The target was the flagellar secretion chaperone FliS from Gammaproteobacteria, with the sequence: MNSQLAVDSYAQVHRSSAVESASPHKLICMLFDGALERIAQAKGAMEYGNIEMKGGKINSAITIVGGLRESLDPDQGGDIAENLDALYIYIQNILMKAHLENNPEKLDEAAHLLNELRSAWAQIGE

The starting design was a 64-residue minibinder with the sequence: MSKKKLKKIIEDFDDNFSEFEKIAKDVVRIFKKFKDNHEAVIELIFSKKKPEVLYEVAREYYIL

Structure prediction before any mutation:
């Protein structure tokens, strides 16, 4: 237990180094994948009637999309950054509505938009 | 926020998805123009002043 706590502190430093060594392209792919995974888990939780897990996974997806939003440069990115910001805001809103309405179609819509972006992003820099 | 306002947002929602799908397709078209140079897209769209935002969010992803 005490050695595990010391290992956890050391592991946290190592994870920070691994993240810092990852390319921004890979980091953004990981954020898309993370959000999509949480949406799929929320949909499964919705099917099982597990409201607490559904809400937790939706909140996590909203947080990840929020990070994608905060990473944008509106000064340099122009219309493309504005369009991405609008998409991310919309996705966050329909994720909230999916939870409030217990509506799996809203989860499918959020996943569809994210997957379109993710698929095109992943193909860049091959 | 009142239930009226929430209901209006929900009613506008079906129209909004079609609009946002068109916006997503436009973004995808731009991404495909840079298909061999993701660094150019990153420099154009993503913040250079505070690159830590990407890493901070990714750390949360790894921790979760």
């Amino acid at each position: 237990m005490n050695s595990q706590l010391a290992v956890d502190s050391y592991a946290q430093v190592h994870r920070s180094s691994a993240v810092e060594s990852a390319s921004p392209h890979k980091l953004i792919c990981m954020l898309f994948d993370g959000a999509l995974e949480r949406i799929a888990q929320a949909k499964g939780a919705m099917e099982y009637g597990n409201i607490e897990m559904k809400g937790g996974k939706i909140n996590s997806a909203i947080t990840i999309v929020g990070g994608l939003r905060e990473s944008l440069d509106p000064d340099q990115g122009g219309d493309i950054a504005e369009n991405l910001d609008a998409l991310y805001i919309y996705i966050q809103n329909i994720l909230m509505k999916a939870h409030l309405e217990n509506n799996p179609e809203k989860l499918d819509e959020a996943a569809h938009l994210l997957n379109e972006l993710r698929s095109a992003w992943a193909q860049i820099g091959e | 926020m009142s239930k009226k306002k929430l209901k209006k947002i929900i009613e506008d929602f079906d129209d909004n998805f079609s609009e946002f799908e068109k916006i997503a397709k436009d973004v995808v078209r731009i991404f495909k123009k840079f298909k061999d140079n993701h660094e150019a897209v990153i420099e154009l769209i993503f913040s250079k002043k505070k690159p830590e935002v990407l890493y901070e969010v990714a750390r949360e992803y790894y921790i979760l």

The binder laid three helices across a largely helical site. Helix 1 ran over target residues Tyr90, Leu87, Ile80 and Ala120; helix 2 met target His25, Trp121 and Ile124; and helix 3 covered target Leu27, Leu31 and Gly67. All structures and binding effects described here were predicted computationally, and none was measured. Each design was compared with the baseline, meaning the best design up to that point.

## Design 1: I30V

Binder Ile30, in helix 1, rested against target Ile80. When I30V was made, predicted binding stayed put. Valine still reached Ile80, suggesting that the extra methyl group of isoleucine was dispensable. The baseline was retained.

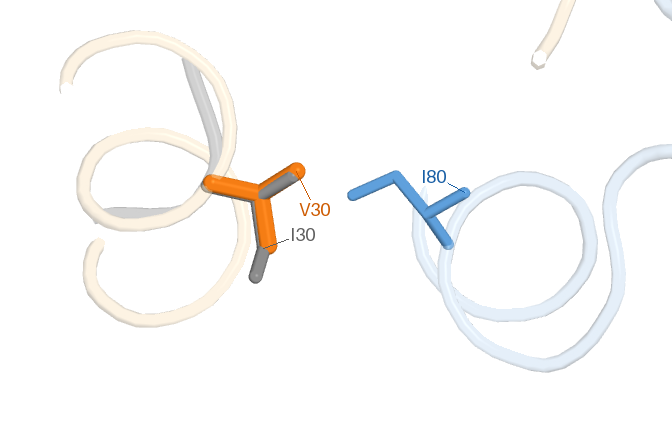
I30V beside target Ile80, with the old side chain in gray, the new one in orange and the target in blue. These views use one predicted model apiece and draw its polar contacts as dashes; the description keeps to bonds found in a majority of the models.

## Design 2: Y62A

Binder Tyr62, just beyond helix 3, lay against target Val19 and Met30. Judged against the baseline, Y62A conferred no real change in predicted binding and was set aside. Alanine made no lasting contact with the target, so the ring had apparently contributed little.

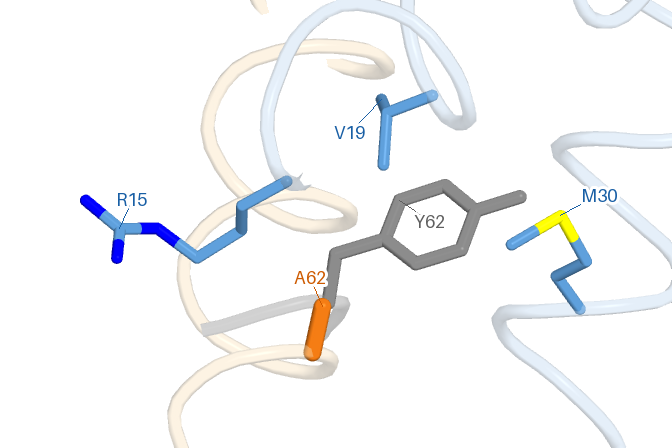
Y62A with target Arg15, Val19 and Met30.

## Design 3: F13R

Binder Phe13, in helix 1, touched target Tyr90 and Ile94. Adding F13R was predicted to make binding no different, and it was not kept. Arginine found no consistent partner, which implied that this hydrophobic contact was of minor importance.

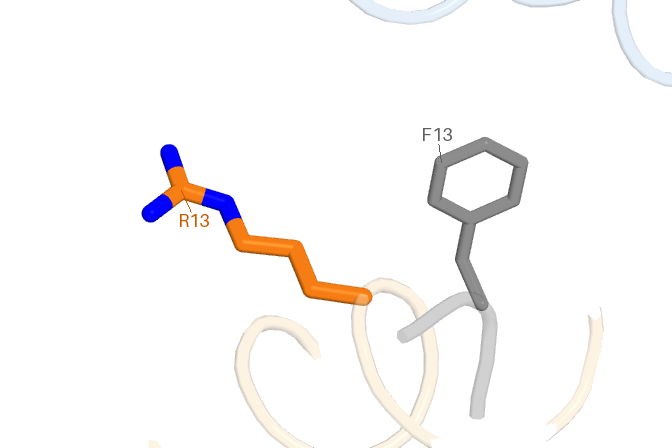
F13R, with the old binder laid onto the new pose and no target residue near enough to draw.

## Design 4: F13Y

F13Y added a hydroxyl to the same ring beside target Tyr90 and Ile94. Computed affinity held steady, and phenylalanine remained. Tyrosine met target Tyr90, Asn93 and Lys97, a more polar set of neighbours. Like arginine, it pointed to a permissive position.

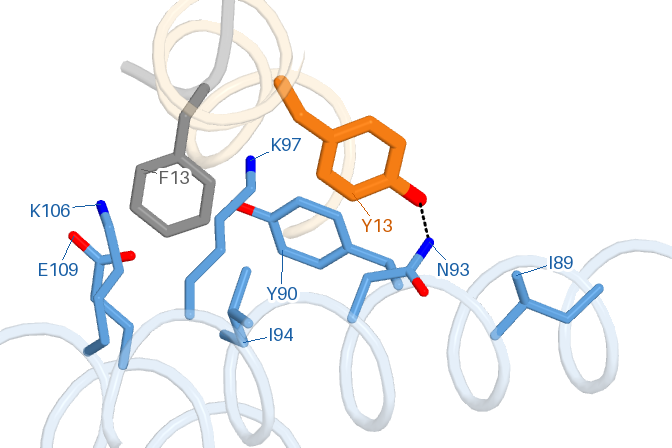
F13Y amid target residues including Tyr90, Asn93, Ile94 and Lys97.

## Design 5: H38P

Binder His38, near the start of helix 2, contacted target His25, Ile124 and Gly125. With H38P, predicted binding went up, and this design became the baseline. Proline touched the same residues, so the local contacts did not explain the gain. Proline restricts the backbone and is often well accommodated in a helix's first turn, so it may have steadied helix 2.

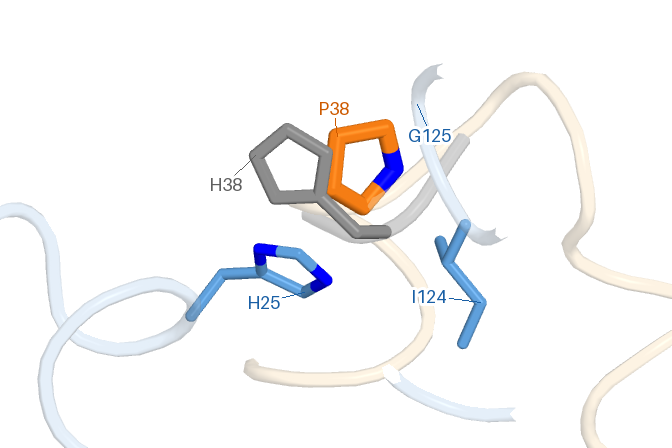
H38P with target His25, Ile124 and Gly125.

## Design 6: F46V

Binder Phe46, in the loop after helix 2, nestled among target Ile28, Ser71, Leu72 and Trp121. Relative to the baseline, F46V conferred improved binding in the model and was carried forward. Valine only grazed target Ile28, Ser71 and Asp73. However, binder Ile45 traded target Ile80 for Trp121, while binder Phe31 and Leu44 picked up Ile80. Removing the bulky ring may have let these neighbours settle more favorably.

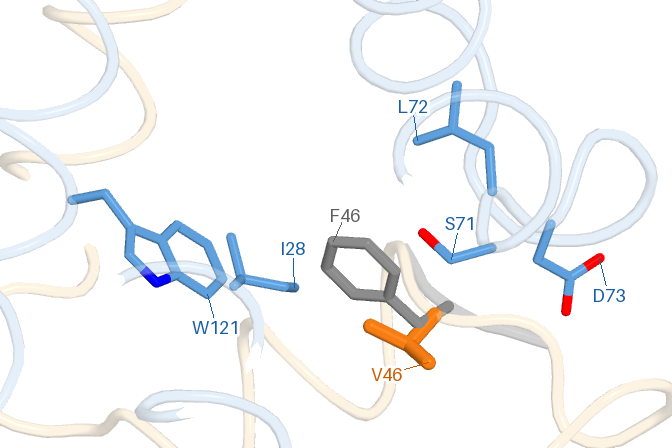
F46V with target Ile28, Ser71, Leu72, Asp73 and Trp121.

## Design 7: Y62I

In this baseline, binder Tyr62 touched target Arg15, Val19 and Met30, and its backbone hydrogen-bonded to Arg15. Adding Y62I was expected to leave binding much the same, and it was not adopted. Isoleucine lay against target Met30 and Leu31, perhaps exchanging one modest set of contacts for another.

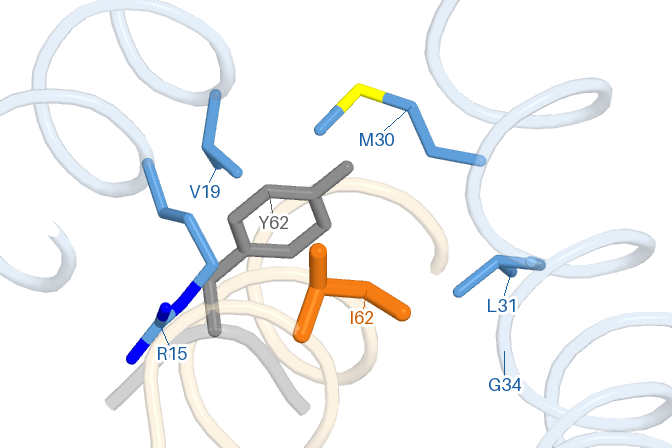
Y62I with target Arg15, Val19, Met30, Leu31 and Gly34.

## Design 8: K25R

Binder Lys25, in helix 1, brushed target Glu116. For the K25R variant, predicted affinity held steady, and lysine stayed. Arginine kept both the positive charge and the marginal contact, which probably accounted for the similarity.

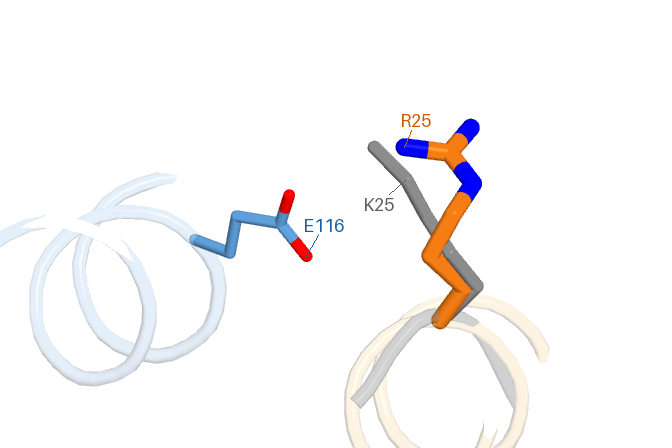
K25R beside target Glu116.

## Design 9: K50G

Binder Lys50, early in helix 3, leaned on target Glu70 and formed a salt bridge with it. When K50G was made, modelled binding went up, giving a new baseline. Glycine lost the salt bridge and merely skimmed target Ser71, but binder Pro51 gained contact with target Pro24. Surface salt bridges often contribute little, and the backbone freedom of glycine may have allowed a better approach to the target.

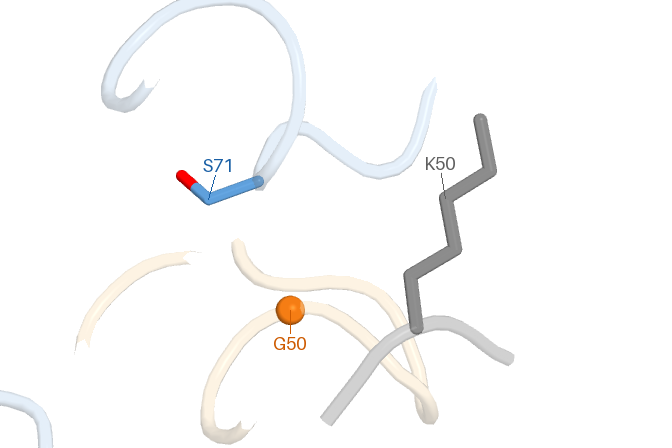
K50G near target Ser71, with the old binder laid onto the new pose.

## Design 10: I10V

Binder Ile10, in helix 1, had no persistent contact with the target. Against the baseline, I10V conferred no appreciable change in predicted binding and was dropped. Valine was equally unengaged, consistent with a position outside the main interface.

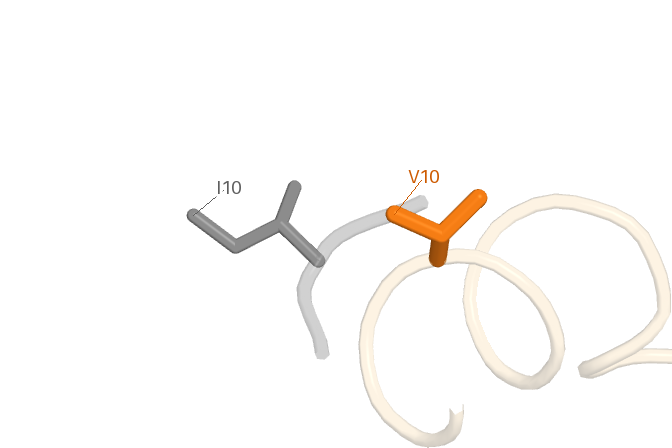
I10V, with the old binder laid onto the new pose and no target residue within drawing range.

## Design 11: A58V

Binder Ala58, in helix 3, touched target Val19. Adding A58V was predicted to make binding no different, so alanine remained. Valine kept Val19 and also reached target Leu27, Met30 and Leu31. Elsewhere, binder Phe13 lost target Tyr90 and binder Asp14 lost a salt bridge to target Lys97, which may have offset the added hydrophobic contact.

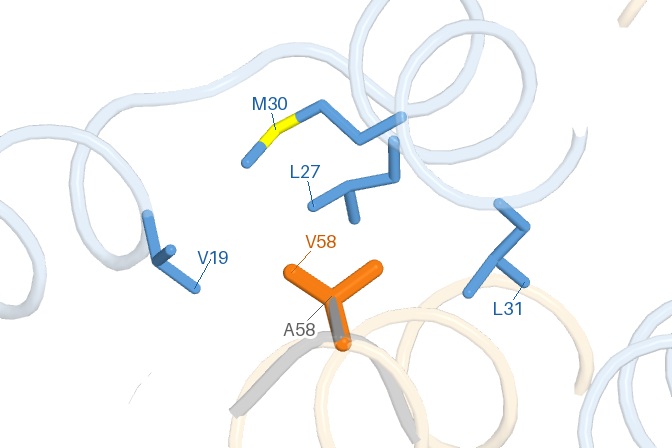
A58V with target Val19, Leu27, Met30 and Leu31.

## Design 12: F34M

Binder Phe34, at the end of helix 1, rested on target Ile124. Computed affinity held steady for the F34M variant, which was not retained. The flexible methionine made only glancing contact with Ile124, suggesting that close packing here was not essential.

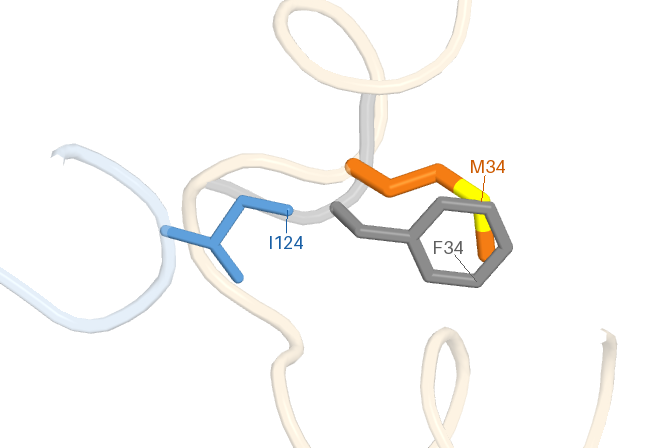
F34M beside target Ile124.

## Design 13: F20R

Binder Phe20, in helix 1, covered target Ala86, Leu87 and Tyr90. With F20R, predicted binding stayed put, as did the baseline. Arginine still contacted Leu87 and Tyr90, and its aliphatic stem may have stood in for part of the ring.

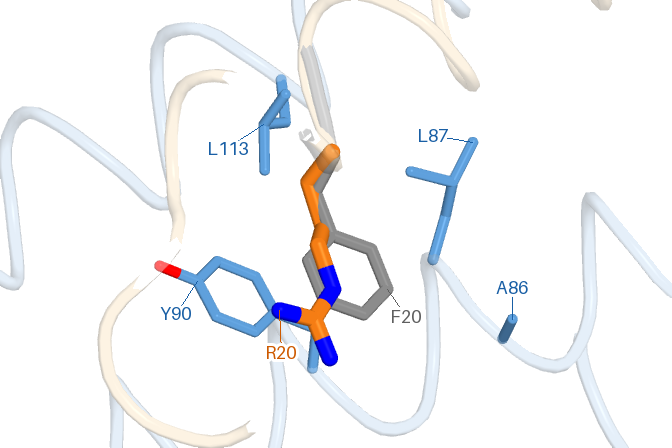
F20R with target Ala86, Leu87, Tyr90 and Leu113.

## Design 14: F31Y

Binder Phe31, in helix 1, occupied a hydrophobic patch formed by target Ile80, Leu84, Ala120, Trp121 and Ile124. F31Y conferred no clear change in modelled binding and was set aside. Tyrosine preserved all of these contacts, so the patch appeared to accept the hydroxyl without rewarding it.

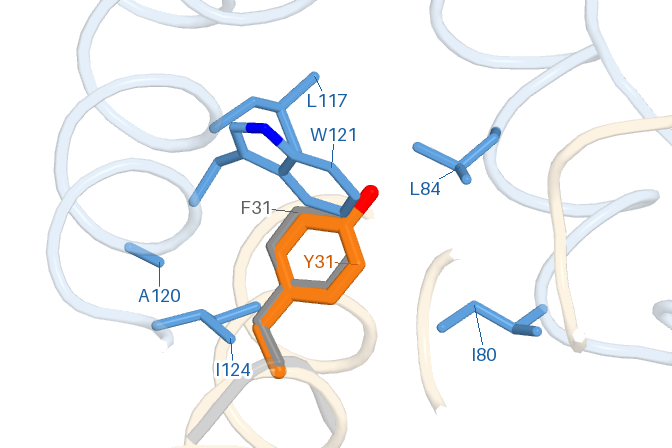
F31Y with target Ile80, Leu84, Leu117, Ala120, Trp121 and Ile124.

## Design 15: F17G

Binder Phe17, in helix 1, lay against target Glu109, His112 and Leu113, with a hydrogen bond from its backbone to target Tyr90. Adding G at this position, as F17G, was expected to leave binding about the same, and phenylalanine stayed. Glycine scarcely reached Tyr90 and Glu109, while binder Val27 gained target Asn83 and Leu87. A small shift of the helix may have compensated for the missing ring.

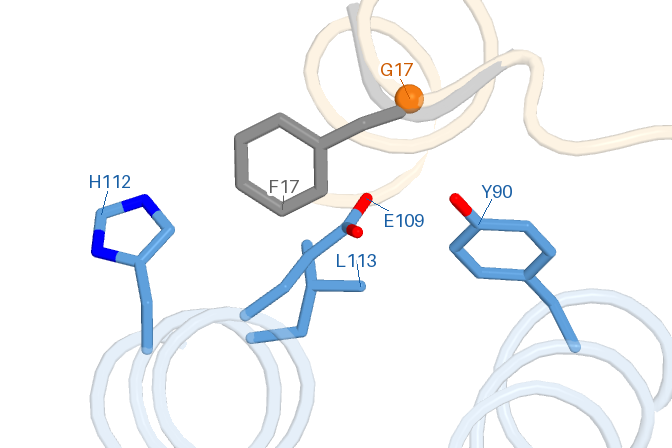
F17G with target Tyr90, Glu109, His112 and Leu113.

## Design 16: V53I

Binder Val53, in helix 3, sat against target Gly67 and Glu70. For V53I, predicted affinity held steady and the baseline stood. Isoleucine had the same partners, so its extra carbon seemingly found nothing further to fill.

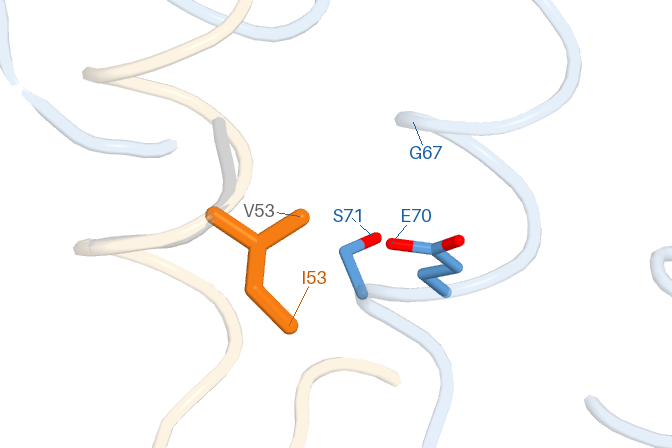
V53I with target Gly67, Glu70 and Ser71.

## Design 17: F34Y

F34Y placed a hydroxyl on binder Phe34, the ring adjoining target Ile124. Predicted binding stayed put, and the replacement was not kept. Like methionine, tyrosine touched Ile124 only lightly, again suggesting that little depended on this contact.

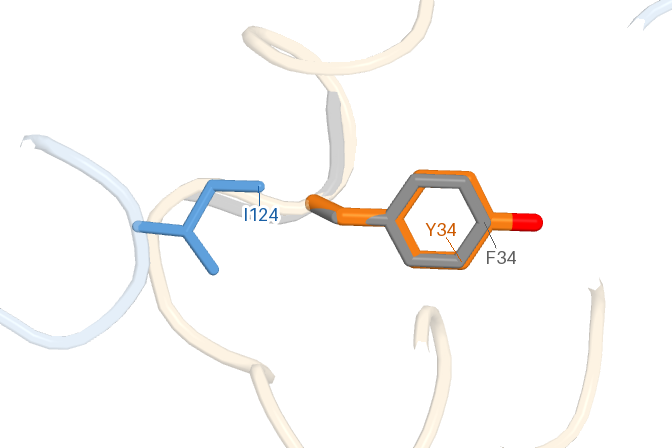
F34Y beside target Ile124.

## Design 18: Y61E

Binder Tyr61, at the end of helix 3, contacted target Arg38, Ser60, Thr63 and Ile64, and its backbone hydrogen-bonded to Arg38. Judged against the baseline, Y61E conferred improved predicted binding and was adopted. Glutamate kept the backbone bond and the contacts with Ser60, Thr63 and Ile64, and added a hydrogen bond to Ser60. That bond, perhaps helped by the nearby positive charge of Arg38, may have suited this partly polar patch better than a ring did.

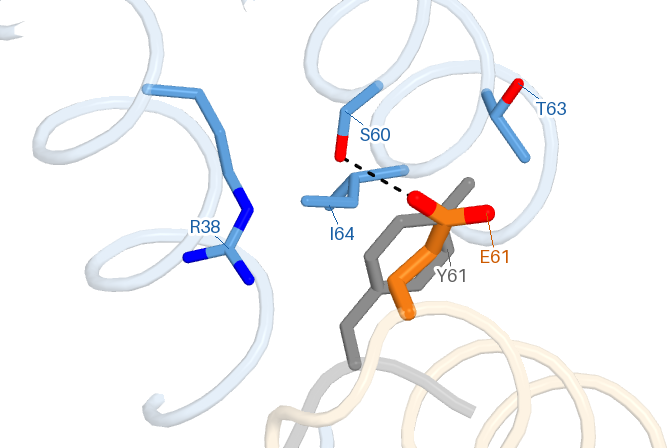
Y61E with target Arg38, Ser60, Thr63 and Ile64.

## Design 19: V41Y

Binder Val41, in helix 2, lay against target Trp121 and Ile124. Adding V41Y was predicted to make binding weaker, so valine was retained. Tyrosine lost both contacts and only brushed target Ile80, and the backbone of binder Glu43 lost its hydrogen bond to target Gln76. The ring was probably too large for the space that valine had filled.

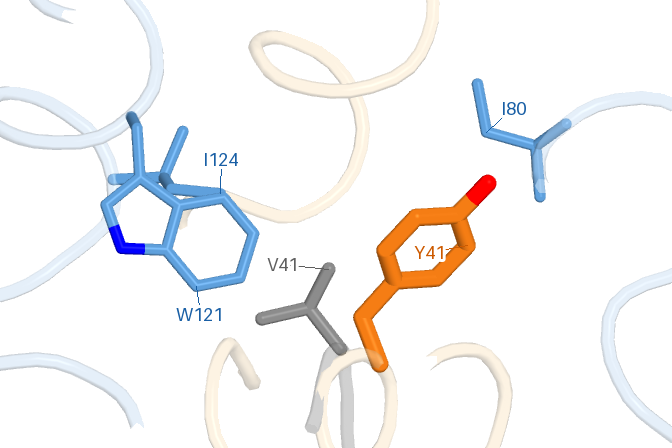
V41Y with target Ile80, Trp121 and Ile124.

## The final design and the preferences of FliS

The best design combined H38P, F46V, K50G and Y61E and was predicted to bind far better than the start. Its sequence was: MSKKKLKKIIEDFDDNFSEFEKIAKDVVRIFKKFKDNPEAVIELIVSKKGPEVLYEVAREEYIL

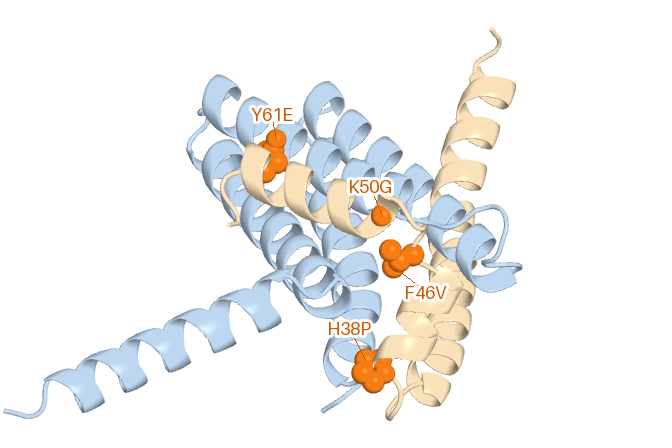
The final complex, with the target in pale blue, the binder in pale orange and the side chains that differ from the start as orange spheres.

The predictions favored a binder with hydrophobic side chains over two regions of FliS. Binder Val27, Phe31, Val41, Ile42 and Ile45 covered the surface around target Ile80, Leu84, Trp121 and Ile124, while binder Leu54 and Val57 covered that around target Leu27, Ile28 and Leu31. Between them, the backbone of binder Ile45 and Ser47 hydrogen-bonded to target Asp73 and Ser71. Binder position 31 accepted either aromatic ring tried, and position 41 preferred compact valine to tyrosine. The other binder residues named here were never replaced, so their roles were inferred from contacts alone.

Around this core, the predictions favored proline at binder position 38, a smaller hydrophobic residue at 46, glycine at 50 and a glutamate able to hydrogen-bond at 61. Binder positions 10, 13, 17, 20, 25, 30, 34, 53, 58 and 62 tolerated the individual replacements tried without benefit. The change to avoid was a bulky ring at position 41. Extra contact was no guarantee of better predicted binding, and two of the gains came from side chains that touched the target less than those they replaced.